# Reading a nanobody interface, change by change

The surface in question belongs to a DUF4440 domain-containing protein from Idiomarinaceae. It spans helices, strands and loops, and mixes aromatic and aliphatic side chains with many acidic ones.

Target sequence: MRYLLLAIAVLFSAAGTAQESVKETTTKAVEAFLYGASIGAPKAHDRFWAEELTYTSSSGERFGKDHLMSGMKDAKAKNPDNVKVWYGAEDIEVKQFGDTVVFNFTLTAEEEGKVTKYFYNTGVLVHRDGRWQAVNWNATKVP

Starting nanobody (VHH) sequence: DVQLQASGGGSVQAGGSLRLSCVASQNISSFYRMGWYRQVPGSQRERVALIYRTVIVAAGSVEGRFTISRDNAKNSIYLQMNNLKPEDSAVYYCRAVSKGVYWGQGTQVTVSS

Predicted complex (target, then binder):
Amino acid sequence: MRYLLLAIAVLFSAAGTAQESVKETTTKAVEAFLYGASIGAPKAHDRFWAEELTYTSSSGERFGKDHLMSGMKDAKAKNPDNVKVWYGAEDIEVKQFGDTVVFNFTLTAEEEGKVTKYFYNTGVLVHRDGRWQAVNWNATKVP
Amino acid sequence: DVQLQASGGGSVQAGGSLRLSCVASQNISSFYRMGWYRQVPGSQRERVALIYRTVIVAAGSVEGRFTISRDNAKNSIYLQMNNLKPEDSAVYYCRAVSKGVYWGQGTQVTVSS
Repeated sequence: MRYLLLAIAVLFSAAGTAQESVKETTTKAVEAFLYGASIGAPKAHDRFWAEELTYTSSSGERFGKDHLMSGMKDAKAKNPDNVKVWYGAEDIEVKQFGDTVVFNFTLTAEEEGKVTKYFYNTGVLVHRDGRWQAVNWNATKVP
Repeated sequence: DVQLQASGGGSVQAGGSLRLSCVASQNISSFYRMGWYRQVPGSQRERVALIYRTVIVAAGSVEGRFTISRDNAKNSIYLQMNNLKPEDSAVYYCRAVSKGVYWGQGTQVTVSS
């Protein structure tokens, strides 16, 4: 599987982190995760979810990181040309409490050139090991 | 309500270069995904390149030859097309995604052998 990941890495080396706000850095972390989730990359999930994660799904199920990661044990990232559903984040609102952030957004799901689903998402992020990680996540389907 | 204006198409000999531009009517940082697509008569549009926020990906068929970029200050994205081949001849469209999906008008690229 060949991607243009090297070009991606070069573009991410730029100066944004030196003077970025918490809103900017947490937004970049969530968007990097959503890109990885769109292509089905287990490493993006492993990096983003903290070990103590509590996830509450839109179907009312509650589970942790081990359960979440078990569902993608042998998965490999898709070529972006084969991605059927792209996830995006809109209406981002960030509240900071020391090293902890409450991150609210509307998750969009795009399929076949149309946004077909919306979810209100709330995440609680902590800055740990030089990166933002999610310790709590809720998704609620937009009626 | 978002308007995208694509330009920069034209005729060029094989091996040549073109640069396509797409200007948006609103701040392009509001789109989480933007890209260039192309369409040959009788075929569906195919994705050529995309920007997902800061992540850039080109399709394998144009890897190393085409580069997508953006300039937020000019509300624009670009497609730099190098080493053009006759099979790159198509109508090229820009596309932007936020809560909705928006397409630009096409710009014709014709590559002669």

All structures and binding outcomes here are computed estimates, and none has been measured. Numbering runs sequentially along each chain, with no antibody scheme. Each candidate changes the binder's framework or binding loops (CDR1 to CDR3) and is compared with the running best, initially the starting design.

## 1. Leu50Tyr/Ser98Asp

The starting design cannot be placed reliably on the target, so its Leu50 (CDR2) and Ser98 (CDR3) have no known partners. Does Leu50Tyr/Ser98Asp hurt or help binding?

It is predicted to hurt. This candidate cannot be placed either, so contacts offer no explanation.

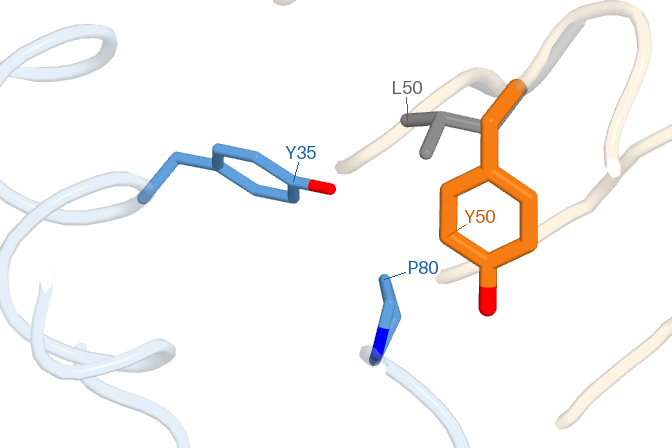
Leu50Tyr is overlaid near target Tyr35 and Pro80, with the old side chain gray, the new one orange and target residues blue. In every panel, a dashed line is a polar contact in that particular model; a bond that most other predictions lack is treated as absent in the text.

## 2. Arg33Trp/Leu50Lys

Binder Arg33 (CDR1), like Leu50, has no assignable contacts. Does Arg33Trp/Leu50Lys bind more tightly or more loosely than the running best?

More loosely, by prediction. Placement remains uncertain, and neither change can be singled out.

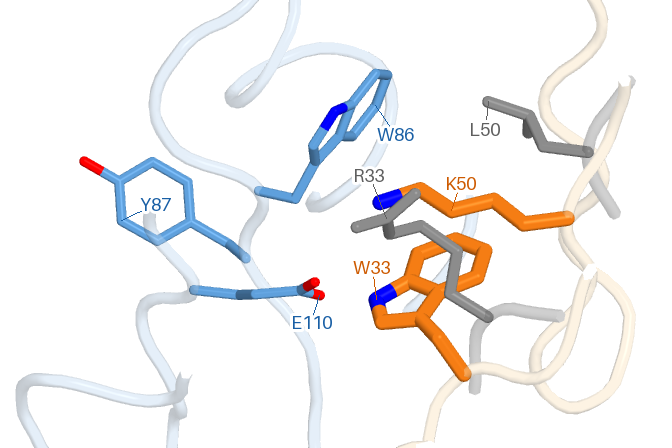
Arg33Trp/Leu50Lys appears with target Trp86, Tyr87 and Glu110.

## 3. Tyr32Gln/Leu50Ser

Tyr32Gln/Leu50Ser puts smaller polar residues at CDR1 and CDR2 positions whose partners are unknown. Is this a gain, a loss or neutral for binding?

Neutral, as computed. No dependable arrangement emerges, and the starting design remains the running best.

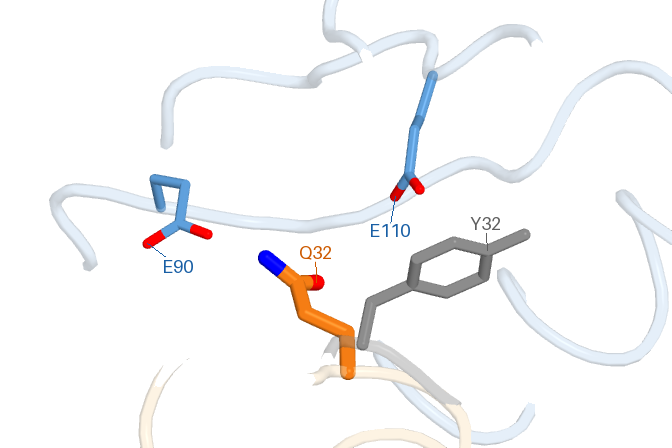
Tyr32Gln is overlaid near target Glu90 and Glu110.

## 4. Lys99Asn

Lys99Asn replaces a long, positive CDR3 side chain, also without known partners, with a short amide. Does this candidate hold the target more tightly?

Seemingly yes: its predicted grip is far tighter, and it becomes the running best. The binder now adopts a definite position, although its Asn99 only grazes target Gly113. So faint a contact cannot explain the gain. A short, polar side chain may simply suit this loop better.

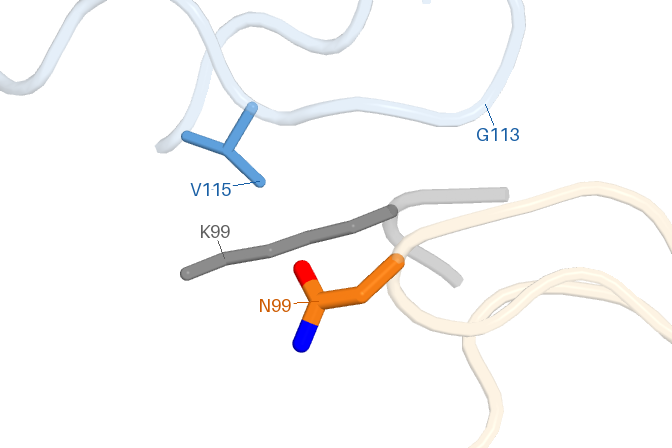
Lys99Asn is overlaid near target Gly113 and Val115.

## 5. Tyr52Ile/Val101Thr

Binder Tyr52 (CDR2) rests against target Tyr35 and Trp86 and hydrogen-bonds to the backbone of target Tyr87. Binder Val101 (CDR3) skims target Glu112. How would Tyr52Ile/Val101Thr change the interaction?

It likely wouldn't change its predicted strength, and the pair is set aside. Ile52 keeps both aromatic partners without the hydrogen bond, while Thr101 makes no lasting contact.

Elsewhere, binder Arg53 gains a hydrogen bond to the backbone of target Ala89, and binder Val55 shifts from target Ala32 to Glu31. Binder Tyr32 and Leu50 lose contact with target Glu110 and Tyr35, respectively. These gains and losses may cancel.

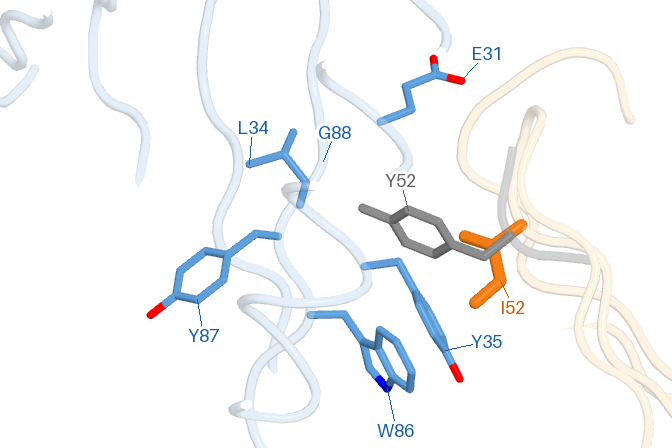
Tyr52Ile appears with target Tyr35, Trp86 and Tyr87.

## 6. Leu50Pro

Binder Leu50 lies against target Tyr35 and Pro80. Is Leu50Pro likely to harm binding?

Yes, the predicted harm is large, and the binder no longer has a reliable placement. Proline restricts the backbone and lacks an amide hydrogen, so it may distort the start of CDR2.

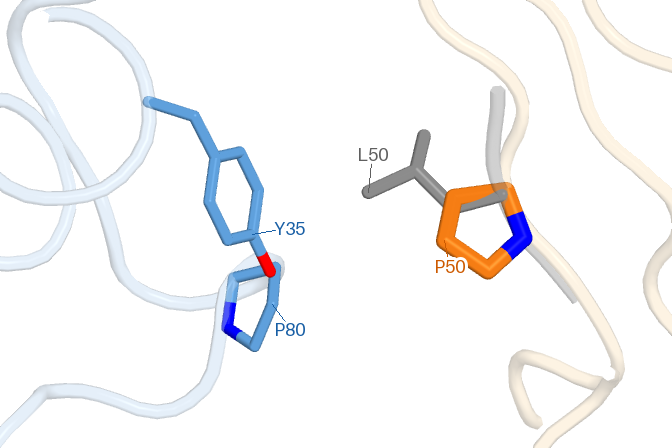
Leu50Pro is overlaid near target Tyr35 and Pro80.

## 7. Thr54His/Val97Asp

Binder Thr54 (CDR2) touches target Lys28 and hydrogen-bonds to target Glu31 through both backbone and side chain. Binder Val97 (CDR3) brushes target Glu110 and Gly113. Does Thr54His/Val97Asp hurt or help?

It hurts predicted binding greatly, leaving the complex ill defined. Histidine may be too bulky to replace the hydroxyl, and aspartate may be repelled by target Glu110, but the two effects cannot be separated.

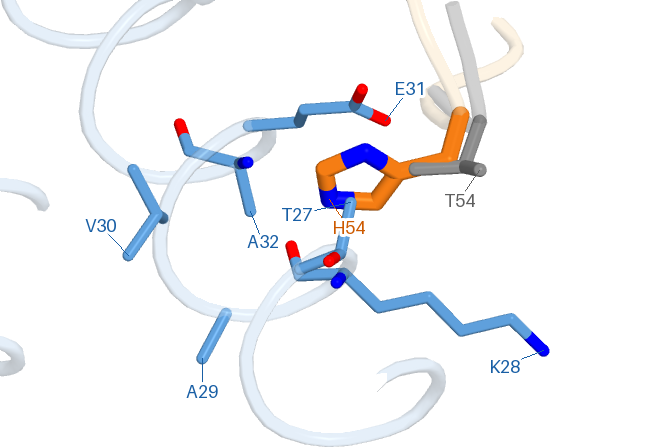
Thr54His is overlaid near target Lys28, Glu31 and Ala32.

## 8. Asn99Arg

Binder Asn99 only just reaches target Gly113. Does Asn99Arg bind more tightly or more loosely than the running best?

Far more loosely, the prediction says, with no clear seat on the target. Arginine resembles the original lysine, which suggests that long, positive side chains fit poorly here despite the acidic surface.

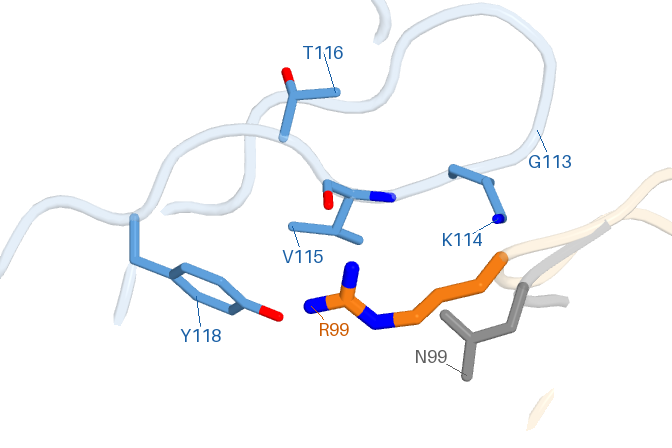
Asn99Arg is overlaid near target Gly113, Lys114 and Val115.

## 9. Tyr52Phe

Tyr52Phe keeps the ring that meets target Tyr35 and Trp86 and removes the hydroxyl that bonds to the backbone of target Tyr87. Is it a gain, a loss or neutral?

A predicted gain, and this becomes the running best. Phe52 retains both aromatic partners and adds target Leu34. Binder Tyr32 and Val101 settle against target Gly113 and Glu112, respectively, while binder Leu50 leaves target Tyr35 and Pro80. This hydrophobic patch apparently values a nonpolar ring above the hydrogen bond.

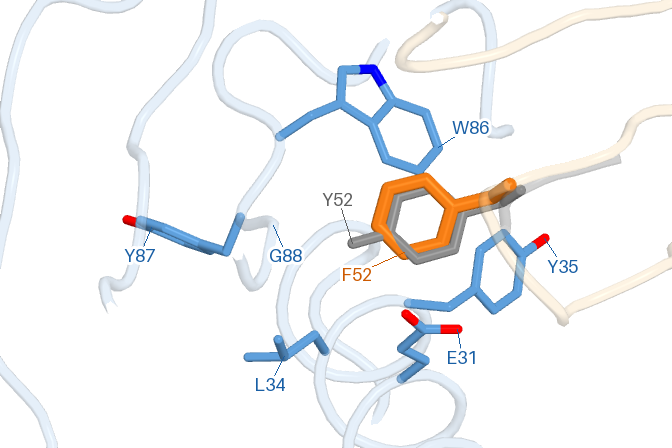
Tyr52Phe appears with target Leu34, Tyr35, Trp86 and Tyr87.

## 10. Gly100Tyr

Binder Gly100 (CDR3) lightly touches target Glu112 and Gly113. Does Gly100Tyr hold the target more tightly?

Seemingly not; its modelled grip loosens sharply and its placement becomes uncertain. There may be no room for a ring here, or CDR3 may need glycine's backbone freedom.

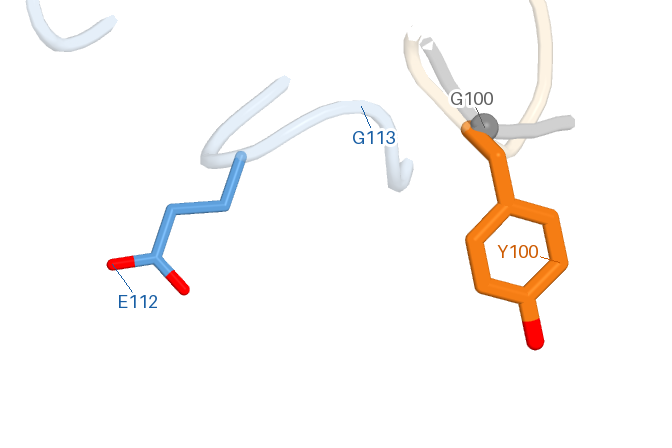
Gly100Tyr appears with target Glu112 and Gly113.

## 11. Gly100Asp

Gly100Asp puts a short, acidic side chain on the same glycine, beside target Glu112 and Gly113. How would it change the interaction?

It is expected to weaken it greatly, and again no trustworthy complex results. Repulsion from target Glu112 could contribute, but similar losses with two such different side chains suggest a need for glycine itself.

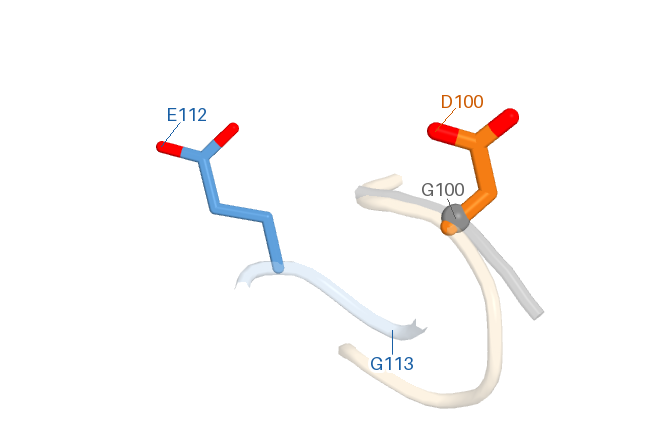
Gly100Asp is overlaid near target Glu112 and Gly113.

## 12. Asn99Leu

Asn99Leu swaps the amide grazing target Gly113 for a nonpolar group of similar size. Is it likely to harm binding?

Yes, severely, by prediction. Leu99 still grazes target Gly113, so contacts do not explain the loss. Removing positive charge is apparently not enough at this position, and polarity or shape may matter too.

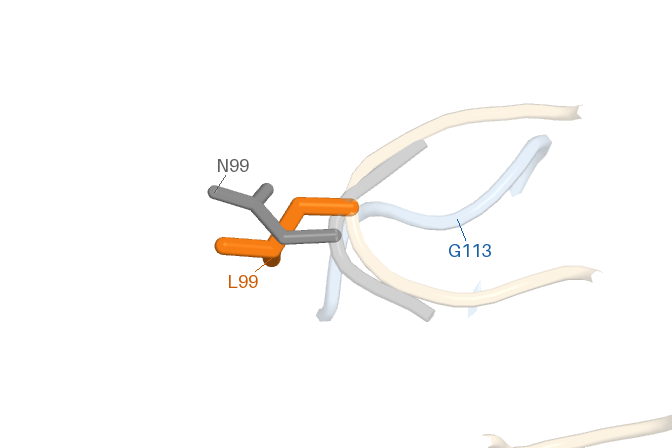
Asn99Leu appears with target Gly113.

## 13. Thr54Asp/Gly100Tyr

Binder Thr54 sits against target Lys28 and Glu31, hydrogen-bonding to the latter, while binder Gly100 skims target Glu112 and Gly113. Does Thr54Asp/Gly100Tyr hurt or help?

It hurts computed binding badly, and the binder's position is unresolved. Aspartate might repel target Glu31, but Gly100Tyr alone already causes a large loss, so Thr54Asp cannot be judged.

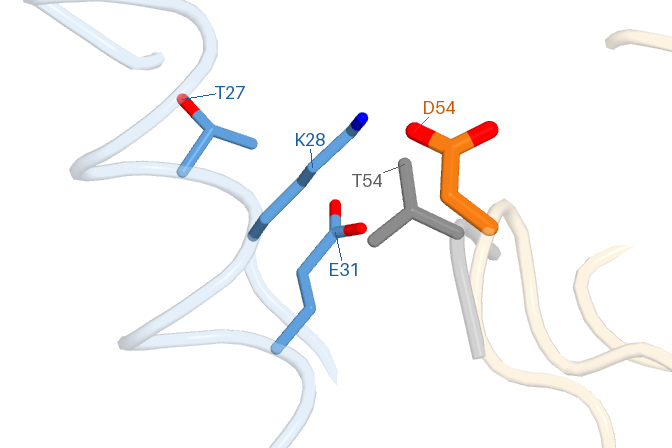
Thr54Asp is overlaid near target Thr27, Lys28 and Glu31.

## 14. Thr54Ser

Thr54Ser keeps the hydroxyl and removes a methyl from the residue touching target Lys28 and Glu31. Does it bind more tightly or more loosely?

More tightly, as modelled, and it becomes the running best. Ser54 preserves both hydrogen bonds to target Glu31 but no longer presses against that residue or target Lys28. The hydrogen bonds appear to be what matters, and the methyl may crowd the helix.

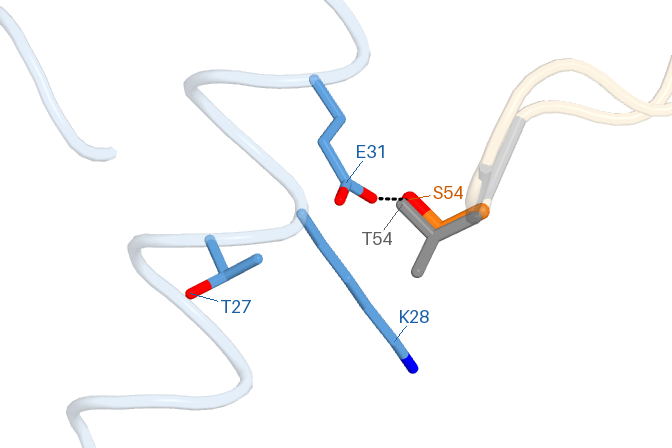
Thr54Ser appears with target Thr27, Lys28 and Glu31.

## 15. Tyr32Arg/Val101Ile

Binder Tyr32 contacts target Glu110, Gly113 and Val115, and binder Val101 leans on target Glu112. Is Tyr32Arg/Val101Ile a gain, a loss or neutral?

A computed gain, and both changes are carried forward. Arg32 gives up target Val115 but stays against target Glu110, forms a salt bridge with it, and hydrogen-bonds to the backbone of target Gly113. Ile101 covers target Glu112 and Gly113, and binder Val97 also closes on that glycine. Charge pairing and fuller packing may both help, though neither change is tested alone.

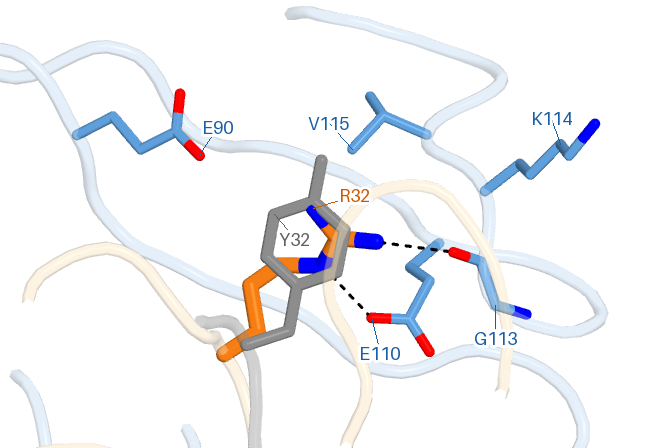
Tyr32Arg appears with target Glu110, Gly113 and Val115.

## 16. Arg33Val

Binder Arg33 lies against target Trp86 and forms a salt bridge with target Glu110. Does Arg33Val hold the target more tightly?

Seemingly not; its predicted grip is far looser. Val33 still meets target Trp86 but cannot form the salt bridge. Binder Arg32 loses its hydrogen bond to target Gly113, binder Val97 its packing there, and binder Phe52 its contact with target Leu34.

Binder Leu50 regains target Tyr35 and Pro80, and binder Arg95 pairs with target Asp81, without making up the loss. The Arg33 salt bridge probably helps align the wider interface.

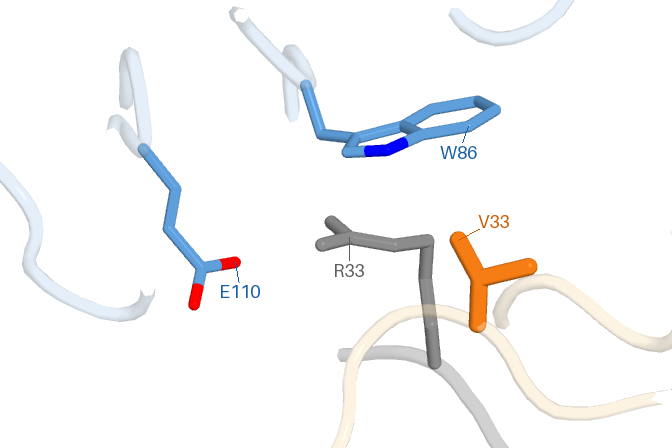
Arg33Val appears with target Trp86 and Glu110.

## 17. Arg53Lys

Binder Arg53 (CDR2) rests on target Glu31 and forms a salt bridge with target Glu90. How would Arg53Lys change the interaction?

Its predicted strength is about the same, so arginine stays. Lys53 keeps the contact with target Glu31 but loses the salt bridge, suggesting that this particular pairing adds little.

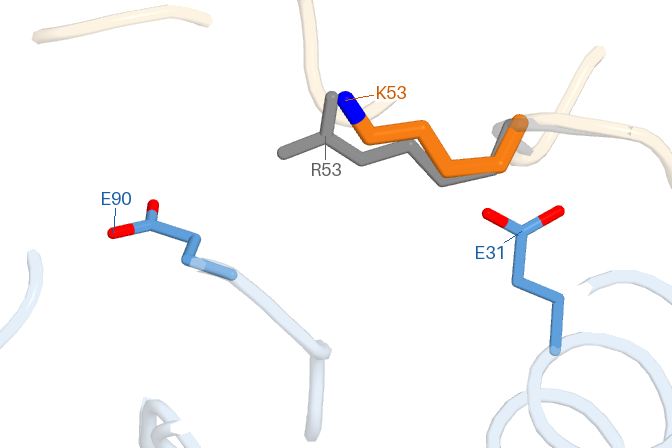
Arg53Lys appears with target Glu31 and Glu90.

## 18. Asn99Thr

Binder Asn99 now brushes target Gly113 and Lys114. Is Asn99Thr likely to harm binding?

No, it is predicted to be neutral, and asparagine stays. Thr99 makes a backbone hydrogen bond to target Lys114, while binder Gly100 loses its backbone bond with target Gly113. The exchange may be even, and it fits a preference for short, polar, uncharged residues here.

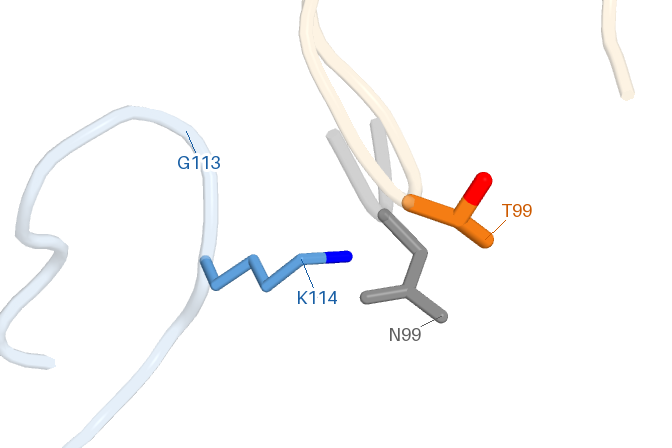
Asn99Thr appears with target Gly113 and Lys114.

## The resulting design

The best design overall is candidate 15, which carries Tyr32Arg/Tyr52Phe/Thr54Ser/Lys99Asn/Val101Ile. It is predicted to bind far better than the starting design, with a confidently modelled interface.

Final sequence: DVQLQASGGGSVQAGGSLRLSCVASQNISSFRRMGWYRQVPGSQRERVALIFRSVIVAAGSVEGRFTISRDNAKNSIYLQMNNLKPEDSAVYYCRAVSNGIYWGQGTQVTVSS

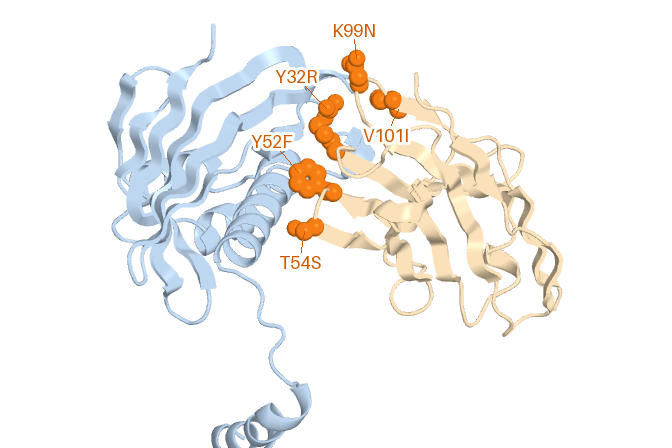
The whole complex shows the target in pale blue and the binder in pale orange, with side chains that differ from the start as orange spheres.

## What this target wants from a binder

In CDR1, the predictions favor arginines at 32 and 33, both paired with target Glu110, though only Arg33 is tested alone. In CDR2, they favor a nonpolar ring at 52 against target Leu34, Tyr35 and Trp86, and a small hydroxyl side chain at 54 for target Glu31. Position 53 accepts arginine or lysine.

In CDR3, they favor a short, polar residue at 99 and glycine at 100, with aliphatic Val97 and Ile101 against the target loop at Gly113.

Several untested contacts complete the modelled interface. Binder Val55 and Val57 meet target Tyr35. In the binder's framework, Tyr37 hydrogen-bonds to target Asp81, and Arg47 engages target Asn79, Pro80 and Asp81.

The predictions disfavor proline at binder position 50, valine at 33, tyrosine or aspartate at 100, and lysine, arginine or leucine at 99. Positions 99 and 100 call for particular care, because their light contact with the target belies their large effect on predicted binding.